User: How does this starting nanobody sit on its target, a PEBP family protein from Variovorax?

Nanobody: QVQLQQSGGGLVQAGGSLRLSCAASGRTFGIASVGWFRQAPGKEREFVGGIMEIGGITTYADSVRGRFTISRDDAKATVYLQMNSLKPEDTAVYYCATSNDFGLVTSPKDFEIWGQGTQVTVSS

Target: MSQTPMSPWLLRWIGLPLRGRRAGDATLACNDPVLAALPQTLALHSDSFKHGHAMNVRQAGIGVGDNLSPELQWDTLPDGATHWALLIEDPDVPLRHAYVHGVASGPASVARLAEGELESYAGARPLPGHGPHRYVFQLFALTQPPDAPSTREQLMPLLRRHAVARGRLDGLFRRDWLRARPVAP

The two are predicted to dock like this:
């Protein structure tokens, strides 16, 4: 059993007073000055949730859900784009910067990812009691191969240099207790 | 994928001290907490202590509280386990592990990435 003063009930007491403390949107990749100027023309969407709505508990991390990335799809990339990149961030963590939940890339011939297909996906396990968190899926069309970046630090220079279009999809997840109850679709 | 490189460990007399290190390297996605676990022969892996990214909050198993201290050096992406007043029953393989769970987690199944393990042997 936990041998610490930080019981699940006590940890919820940490989350409740921090509800207003969030990294904020400024650190999101899509708000980088270079990337924010790109046309937001990629229609990124999912069959399992609408933008700004709750994701299924299956998308939450191990111990809360099943750690399955959501199904994602988008339109054919613009002419000249050879690849896509995806960056998943939570801007609502009570830290100075948005928290990275996944980095992926692939060729323009791929315009759909099945549920669970992203190996780099780290599902939602936000601070209990902190309120809803946005999980921001940010898609970019690239004119050069991205050389398989695995971190945000590696990805951002490539995006600034080669991205020509972007898309965004927000999924919500809320964790009231250490083990989340299923969220109805 | 993040790799965790552990160092430290070895043989020490009862009452002695050791410091274990756990350095994250490679392609790192965010880390919400780092935990230390240990496993003695024939026993299940047990939680020793952990440190949360939020506030640097530390927690410890009762068996080590007051003797072990966890600290971190963010510039080096390294977490340390300082073990003082070691006892023969502290003898085990020690593991560090990371989790993306912002909740306080203490079960091995809540941690995704594990270091290779470091033997600590405390002789009487």

Expert: The structures and binding changes here are computed predictions, not observations. Numbering runs sequentially along each chain, without an antibody scheme.

In CDR3, Phe102 nestles among target Val93, Leu95, Tyr99, Pro126 and Leu127, its backbone hydrogen-bonded to that of target Arg125. Binder Asp101, Asp110 and Glu112 form salt bridges with target Arg175, Arg179 and Arg125, respectively. The CDR1 backbone hydrogen-bonds to target Tyr99, while CDR2 rests against target Pro94, Leu95 and Leu127. This design is the first incumbent, the best so far, on which substitutions are made.

User: Quick check on Phe102→Gly: gain, loss, or wash?

Expert: A large predicted loss. No reliable binding pose emerges, probably because glycine leaves the target's hydrophobic patch without the ring that covers it.

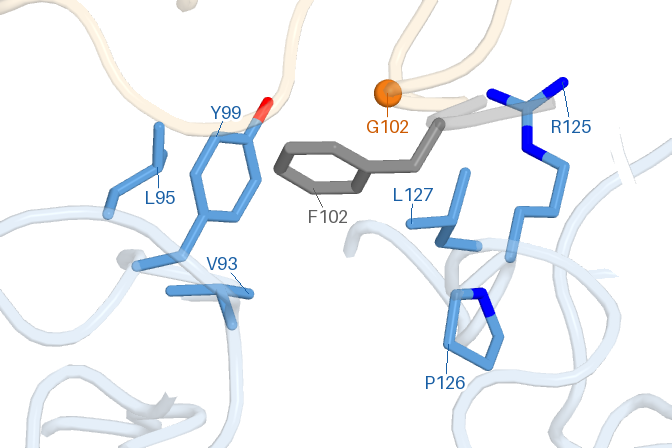
Phe102→Gly is overlaid on the earlier pose, with the old side chain gray, the new residue orange, and target residues including Val93 and Leu127 blue. Each close-up shows one of several predicted models, with close polar atoms joined by dashes; some don't hold up in repeat predictions, and the text doesn't count them.

User: Is Ala32→Gly + Phe102→Leu a neutral change?

Expert: No, it is predicted to be very detrimental, with no convincing placement. Leucine may underfill the patch, or glycine may loosen the backbone bonded to target Tyr99.

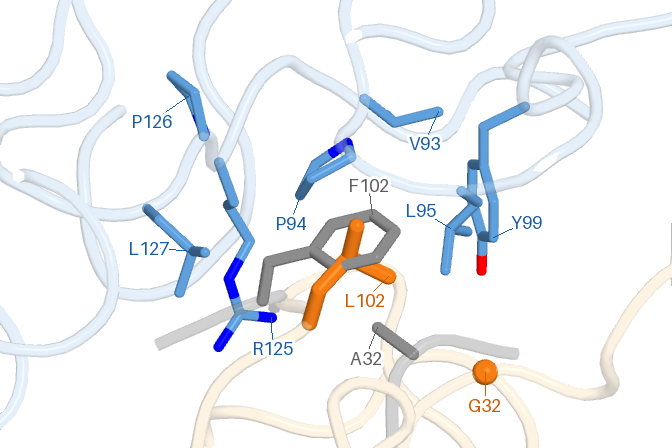
Ala32→Gly + Phe102→Leu appears with target Val93, Leu95, Tyr99 and Leu127.

User: What is the net effect of Gly30→Ala + Gly55→Leu?

Expert: A predicted gain, making this the incumbent. Ala30 keeps the backbone bond to target Tyr99 and adds packing against it. Position 55, previously without a steady partner, now grazes target Ile14 and Leu18, though binder Leu104 leaves target Met6. Either added nonpolar side chain could be helping.

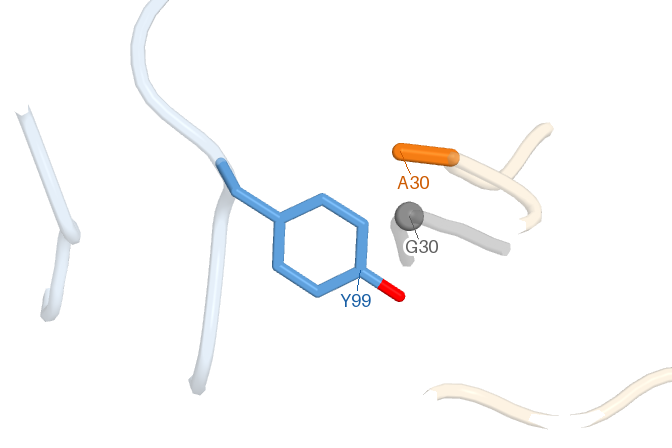
Gly30→Ala is shown beside target Tyr99.

User: Does the Thr59→Ile + Asp101→Leu variant still hold on as well?

Expert: No, its modelled hold is far weaker and its pose uncertain. Thr59 only brushes target Gln3 and Thr4, whereas Asp101 lies against target Arg125 and pairs with Arg175. Losing that charge is the likelier cause, though this step cannot separate the two.

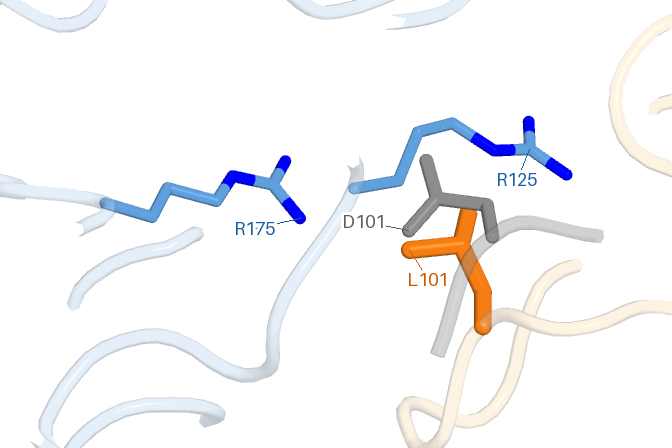
Asp101→Leu is drawn with target Arg125 and Arg175.

User: Ala30→Gly + Leu104→Tyr: gain, loss, or wash?

Expert: A computed gain, and both substitutions carry forward. Leu104 only skims target Leu11 and Leu178, while the larger tyrosine settles against target Pro8, Leu11 and Val183. Gly30 gives up packing on target Tyr99 but keeps its hydrogen bond.

The pose also shifts: binder Met52 meets target Leu11, the backbones of binder Leu55 and Gly56 bond to target Thr4, and binder Asp110 loses its backbone bond to target Arg125. Better engagement of the target's N-terminal region plausibly explains the gain.

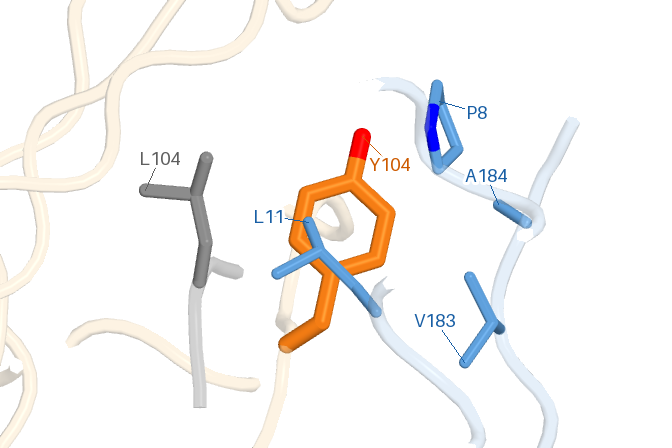
Leu104→Tyr appears with target Pro8, Leu11, Val183 and Ala184.

User: Is Phe102→Gly neutral on this new incumbent?

Expert: No, predicted binding again falls sharply, with no dependable pose. The added contacts apparently cannot replace the ring's packing.

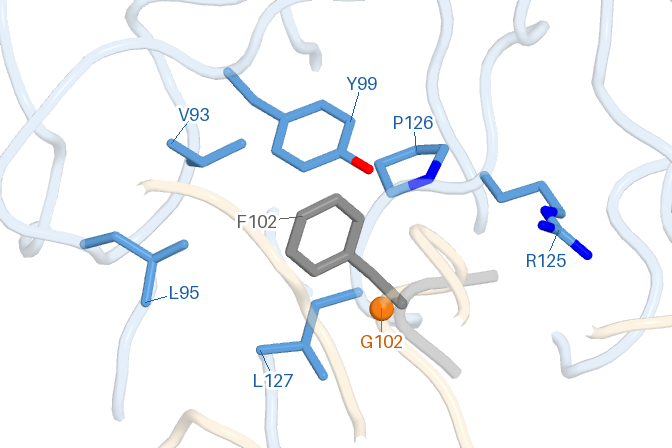
Phe102→Gly is overlaid on the earlier pose among target Val93, Leu95, Tyr99 and Leu127.

User: What does Arg27→Leu do to binding overall?

Expert: It brings a predicted gain and joins the incumbent. Arg27 rests against target Ser150 and Thr151, whereas leucine just grazes Thr151. However, binder Thr28 gains a hydrogen bond to the target's Ser150 backbone, and binder Phe29 gains packing against target His101 and Tyr121. Binder Ile31 and Ala32 lose their backbone bonds to target Tyr99. The benefit seems indirect, with the shorter side chain letting CDR1 resettle.

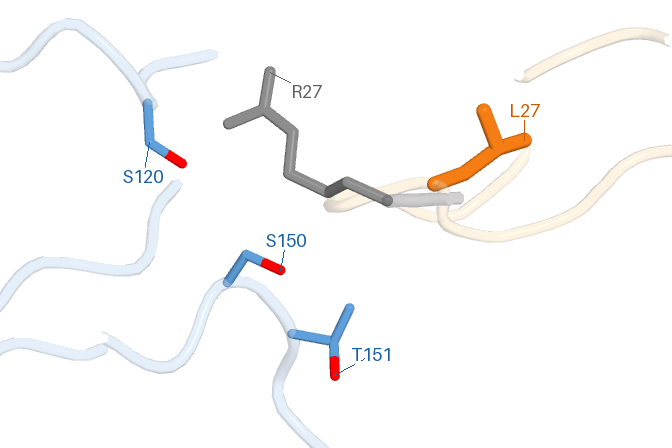
Arg27→Leu is shown with target Ser120, Ser150 and Thr151.

User: Does Gly30→Lys + Phe102→Leu grip the target as well as before?

Expert: No, it is expected to grip far less well. Leu102 keeps the backbone bond and some packing, but loses target Leu95 and Tyr99. Lys30 adds packing on that tyrosine, and binder Ala32 bonds to it again. Meanwhile, binder Thr28 loses target Ser150, and binder Phe29 loses target His101 and Ser120. Both an underfilled patch and a disturbed CDR1 may contribute.

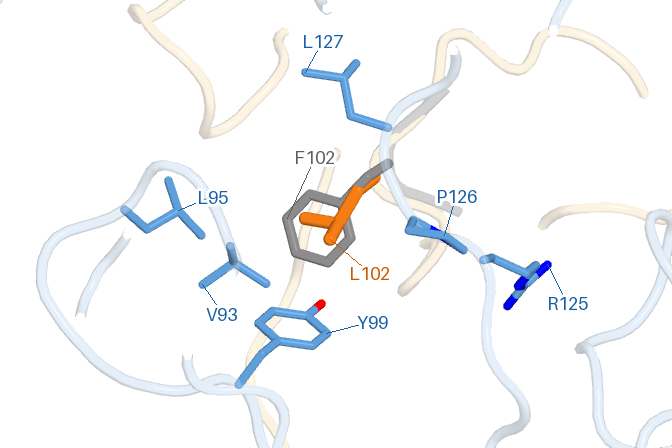
Phe102→Leu is drawn among target Val93, Leu95, Tyr99, Pro126 and Leu127.

User: Quick check on Gly30→Leu + Ile57→Phe: gain, loss, or wash?

Expert: A heavy predicted loss, without a trustworthy pose. Ile57 fits against target Met6 and Leu11, where a ring may be too bulky. Leucine could also crowd CDR1 where Gly30 bonds to target Tyr99.

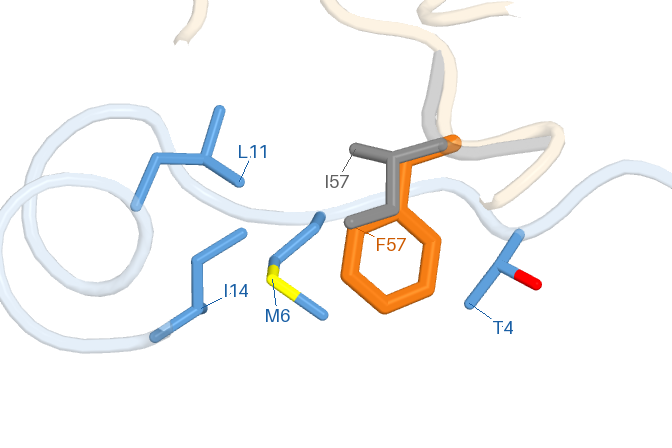
Ile57→Phe is overlaid on the earlier pose near target Met6 and Leu11.

User: Is Asp101→Trp + Lys109→Ile neutral for binding?

Expert: No, it is modelled as highly detrimental, and placement becomes uncertain. Lys109 has no steady target partner, so suspicion falls on trading Asp101's salt bridge with target Arg175 for a bulky, uncharged ring.

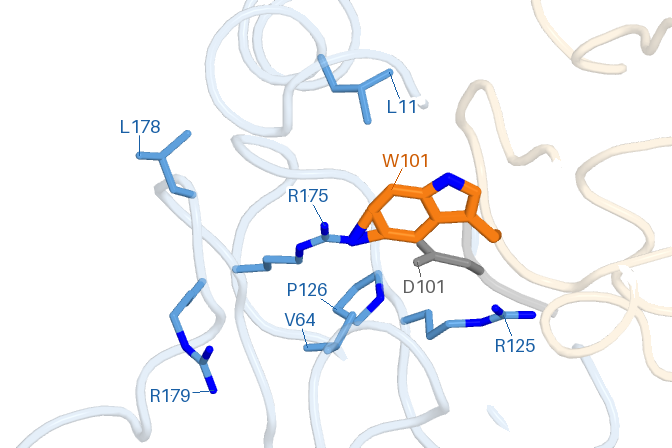
Asp101→Trp appears with target Arg125, Arg175 and Arg179.

User: What is the net effect of Ser99→Asp + Tyr104→Val?

Expert: A large computed loss, with no settled pose. Valine probably cannot match tyrosine's reach to target Pro8 and Leu11. Aspartate may also fit poorly where binder Ser99 lightly touches target Tyr99 and Arg125.

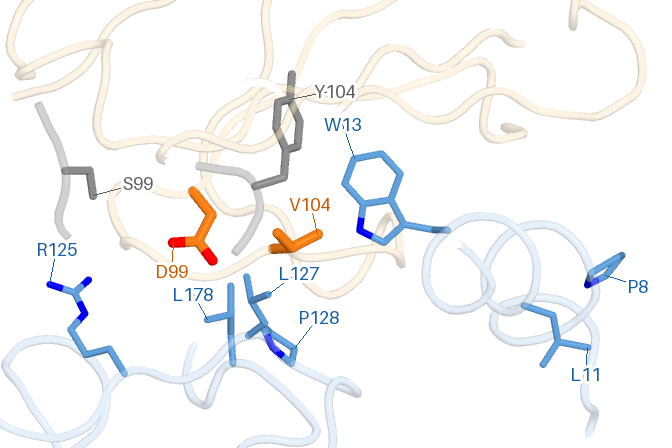
Ser99→Asp + Tyr104→Val is shown with target Pro8, Leu11 and Arg125.

User: Does the Phe102→Trp + Gly103→Tyr variant keep its hold?

Expert: No, its predicted hold is much poorer, with no reliable arrangement. Gly103 lies close to the target's Arg125–Pro128 stretch, Arg175 and Leu178, so tyrosine may lack room. Tryptophan may likewise overfill phenylalanine's site.

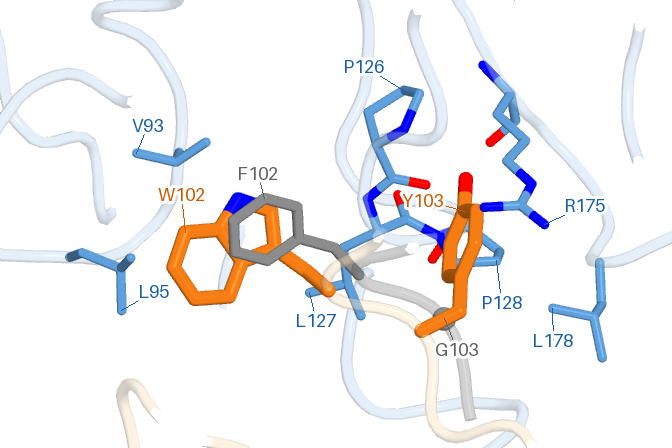
Phe102→Trp + Gly103→Tyr is overlaid on the earlier pose beside target Val93, Leu127, Pro128 and Arg175.

User: Phe29→Leu + Tyr104→Arg: gain, loss, or wash?

Expert: A large predicted loss. Leu29 keeps target Val100, His101 and Ala122 and adds Gly102, but loses Ser120 and Tyr121. Arg104 gives up target Pro8 and Leu11, merely brushing Met6 and Leu178. Hydrogen bonds to target Ser150 and Thr4 also go, although binder Ile31 and Ala32 regain theirs to target Tyr99. Both sites seem to suit broad rings, but neither substitution is isolated.

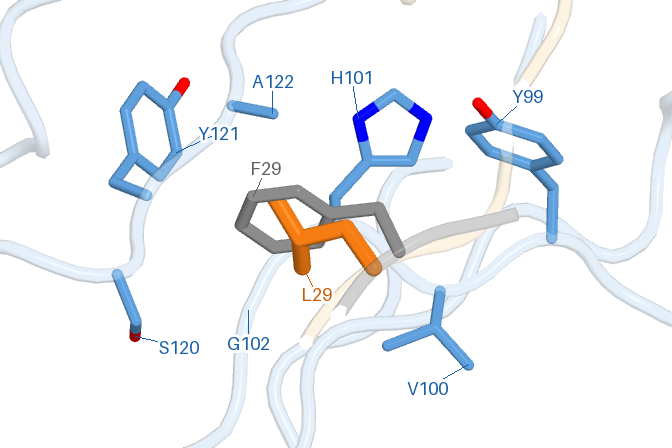
Phe29→Leu is drawn with target Val100, His101, Ser120 and Tyr121.

User: Is Ile54→Met + Ser99→Arg a neutral change?

Expert: No, expected binding is far worse, and no clear pose emerges. Flexible methionine may fit target Pro94 and Leu127 less snugly than isoleucine, or arginine may be too large for serine's place.

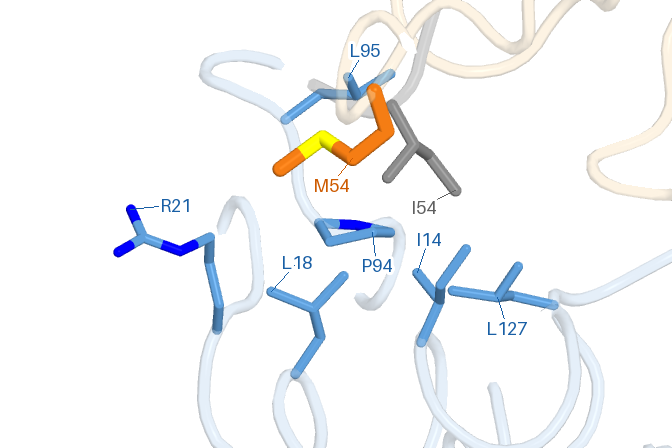
Ile54→Met appears with target Pro94, Leu95 and Leu127.

User: What is the net result of Asp110→Glu?

Expert: Essentially no predicted effect, so the incumbent stays. The salt bridge with target Arg179 gives way to a backbone hydrogen bond with target Arg125, perhaps an even trade.

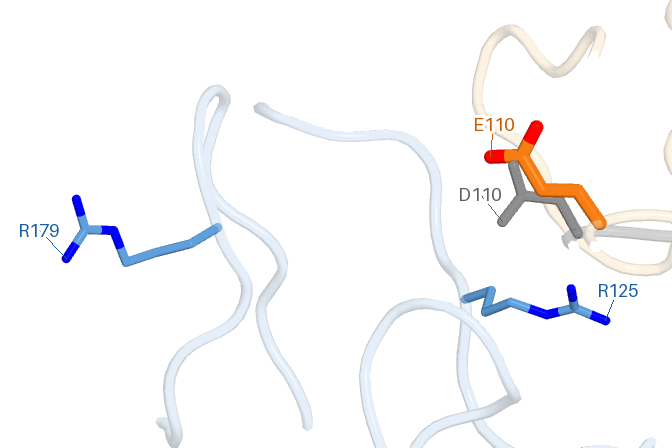
Asp110→Glu is shown with target Arg125 and Arg179.

User: Does Ala32→Phe + Glu112→Met hold on as well as the incumbent?

Expert: No, far less well in the prediction, which finds no credible pose. Methionine cannot make Glu112's salt bridge with target Arg125, and phenylalanine may clash where Ala32 skims target Tyr99.

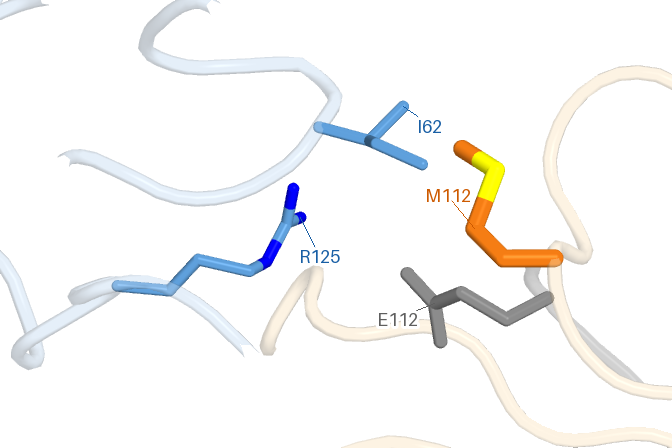
Glu112→Met is drawn with target Ile62 and Arg125.

User: Quick check on Thr59→Ile alone: gain, loss, or wash?

Expert: A predicted wash, so threonine stays. It only grazes target Met6 and Leu11, while isoleucine presses against Leu11. Binder Met52 loses that same partner, and binder Ile31 and Ala32 regain backbone bonds to target Tyr99. This tolerance points to Asp101→Leu as the cause of their earlier joint loss, albeit on a different incumbent.

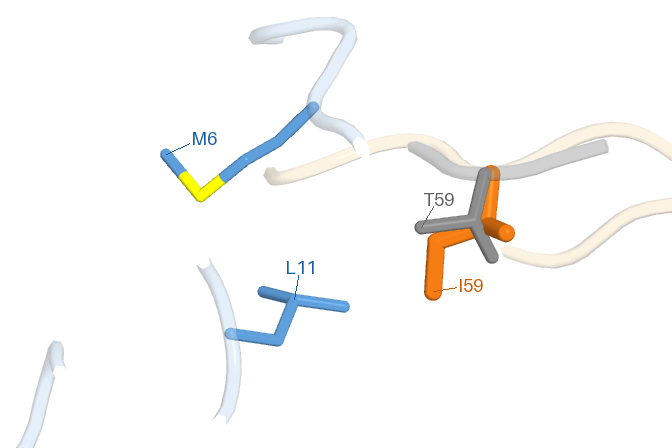
Thr59→Ile appears beside target Met6 and Leu11.

User: Which design comes out best?

Expert: The incumbent carrying Arg27→Leu + Gly55→Leu + Leu104→Tyr, with position 30 back to glycine. It is predicted to bind far better than the start, with a confidently modelled interface.

Final sequence: QVQLQQSGGGLVQAGGSLRLSCAASGLTFGIASVGWFRQAPGKEREFVGGIMEILGITTYADSVRGRFTISRDDAKATVYLQMNSLKPEDTAVYYCATSNDFGYVTSPKDFEIWGQGTQVTVSS

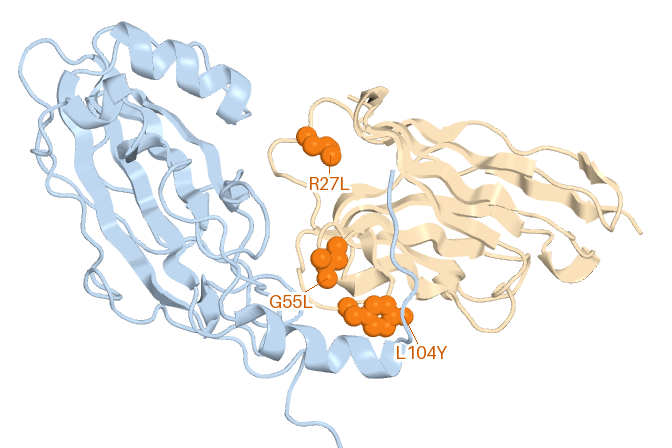
The whole final complex shows the target in pale blue and the binder in pale orange, with side chains that differ from the start as orange spheres.

User: What does this target want from a binder?

Expert: The predictions favor aromatic packing at separate sites. Above all, binder Phe102 covers the hydrophobic patch around target Leu95 and Leu127. Binder Tyr104 lies against target Pro8 and Leu11, and binder Phe29 against target His101 and Tyr121, apparently helped by leucine at binder position 27.

They also favor acidic side chains at binder positions 101 and 112, facing target Arg175 and Arg125, while position 110 accepts either acid. CDR2 supplies nonpolar packing through Met52, Ile54 and Ile57, plus backbone hydrogen bonds to the target's N-terminal segment.

They argue most directly against stripping Phe102 of its side chain. On evidence from paired substitutions only, they also disfavor removing the other rings or the charges at 101 and 112, and placing larger side chains at binder Ala32, Ser99 and Gly103, or bulky ones at Gly30.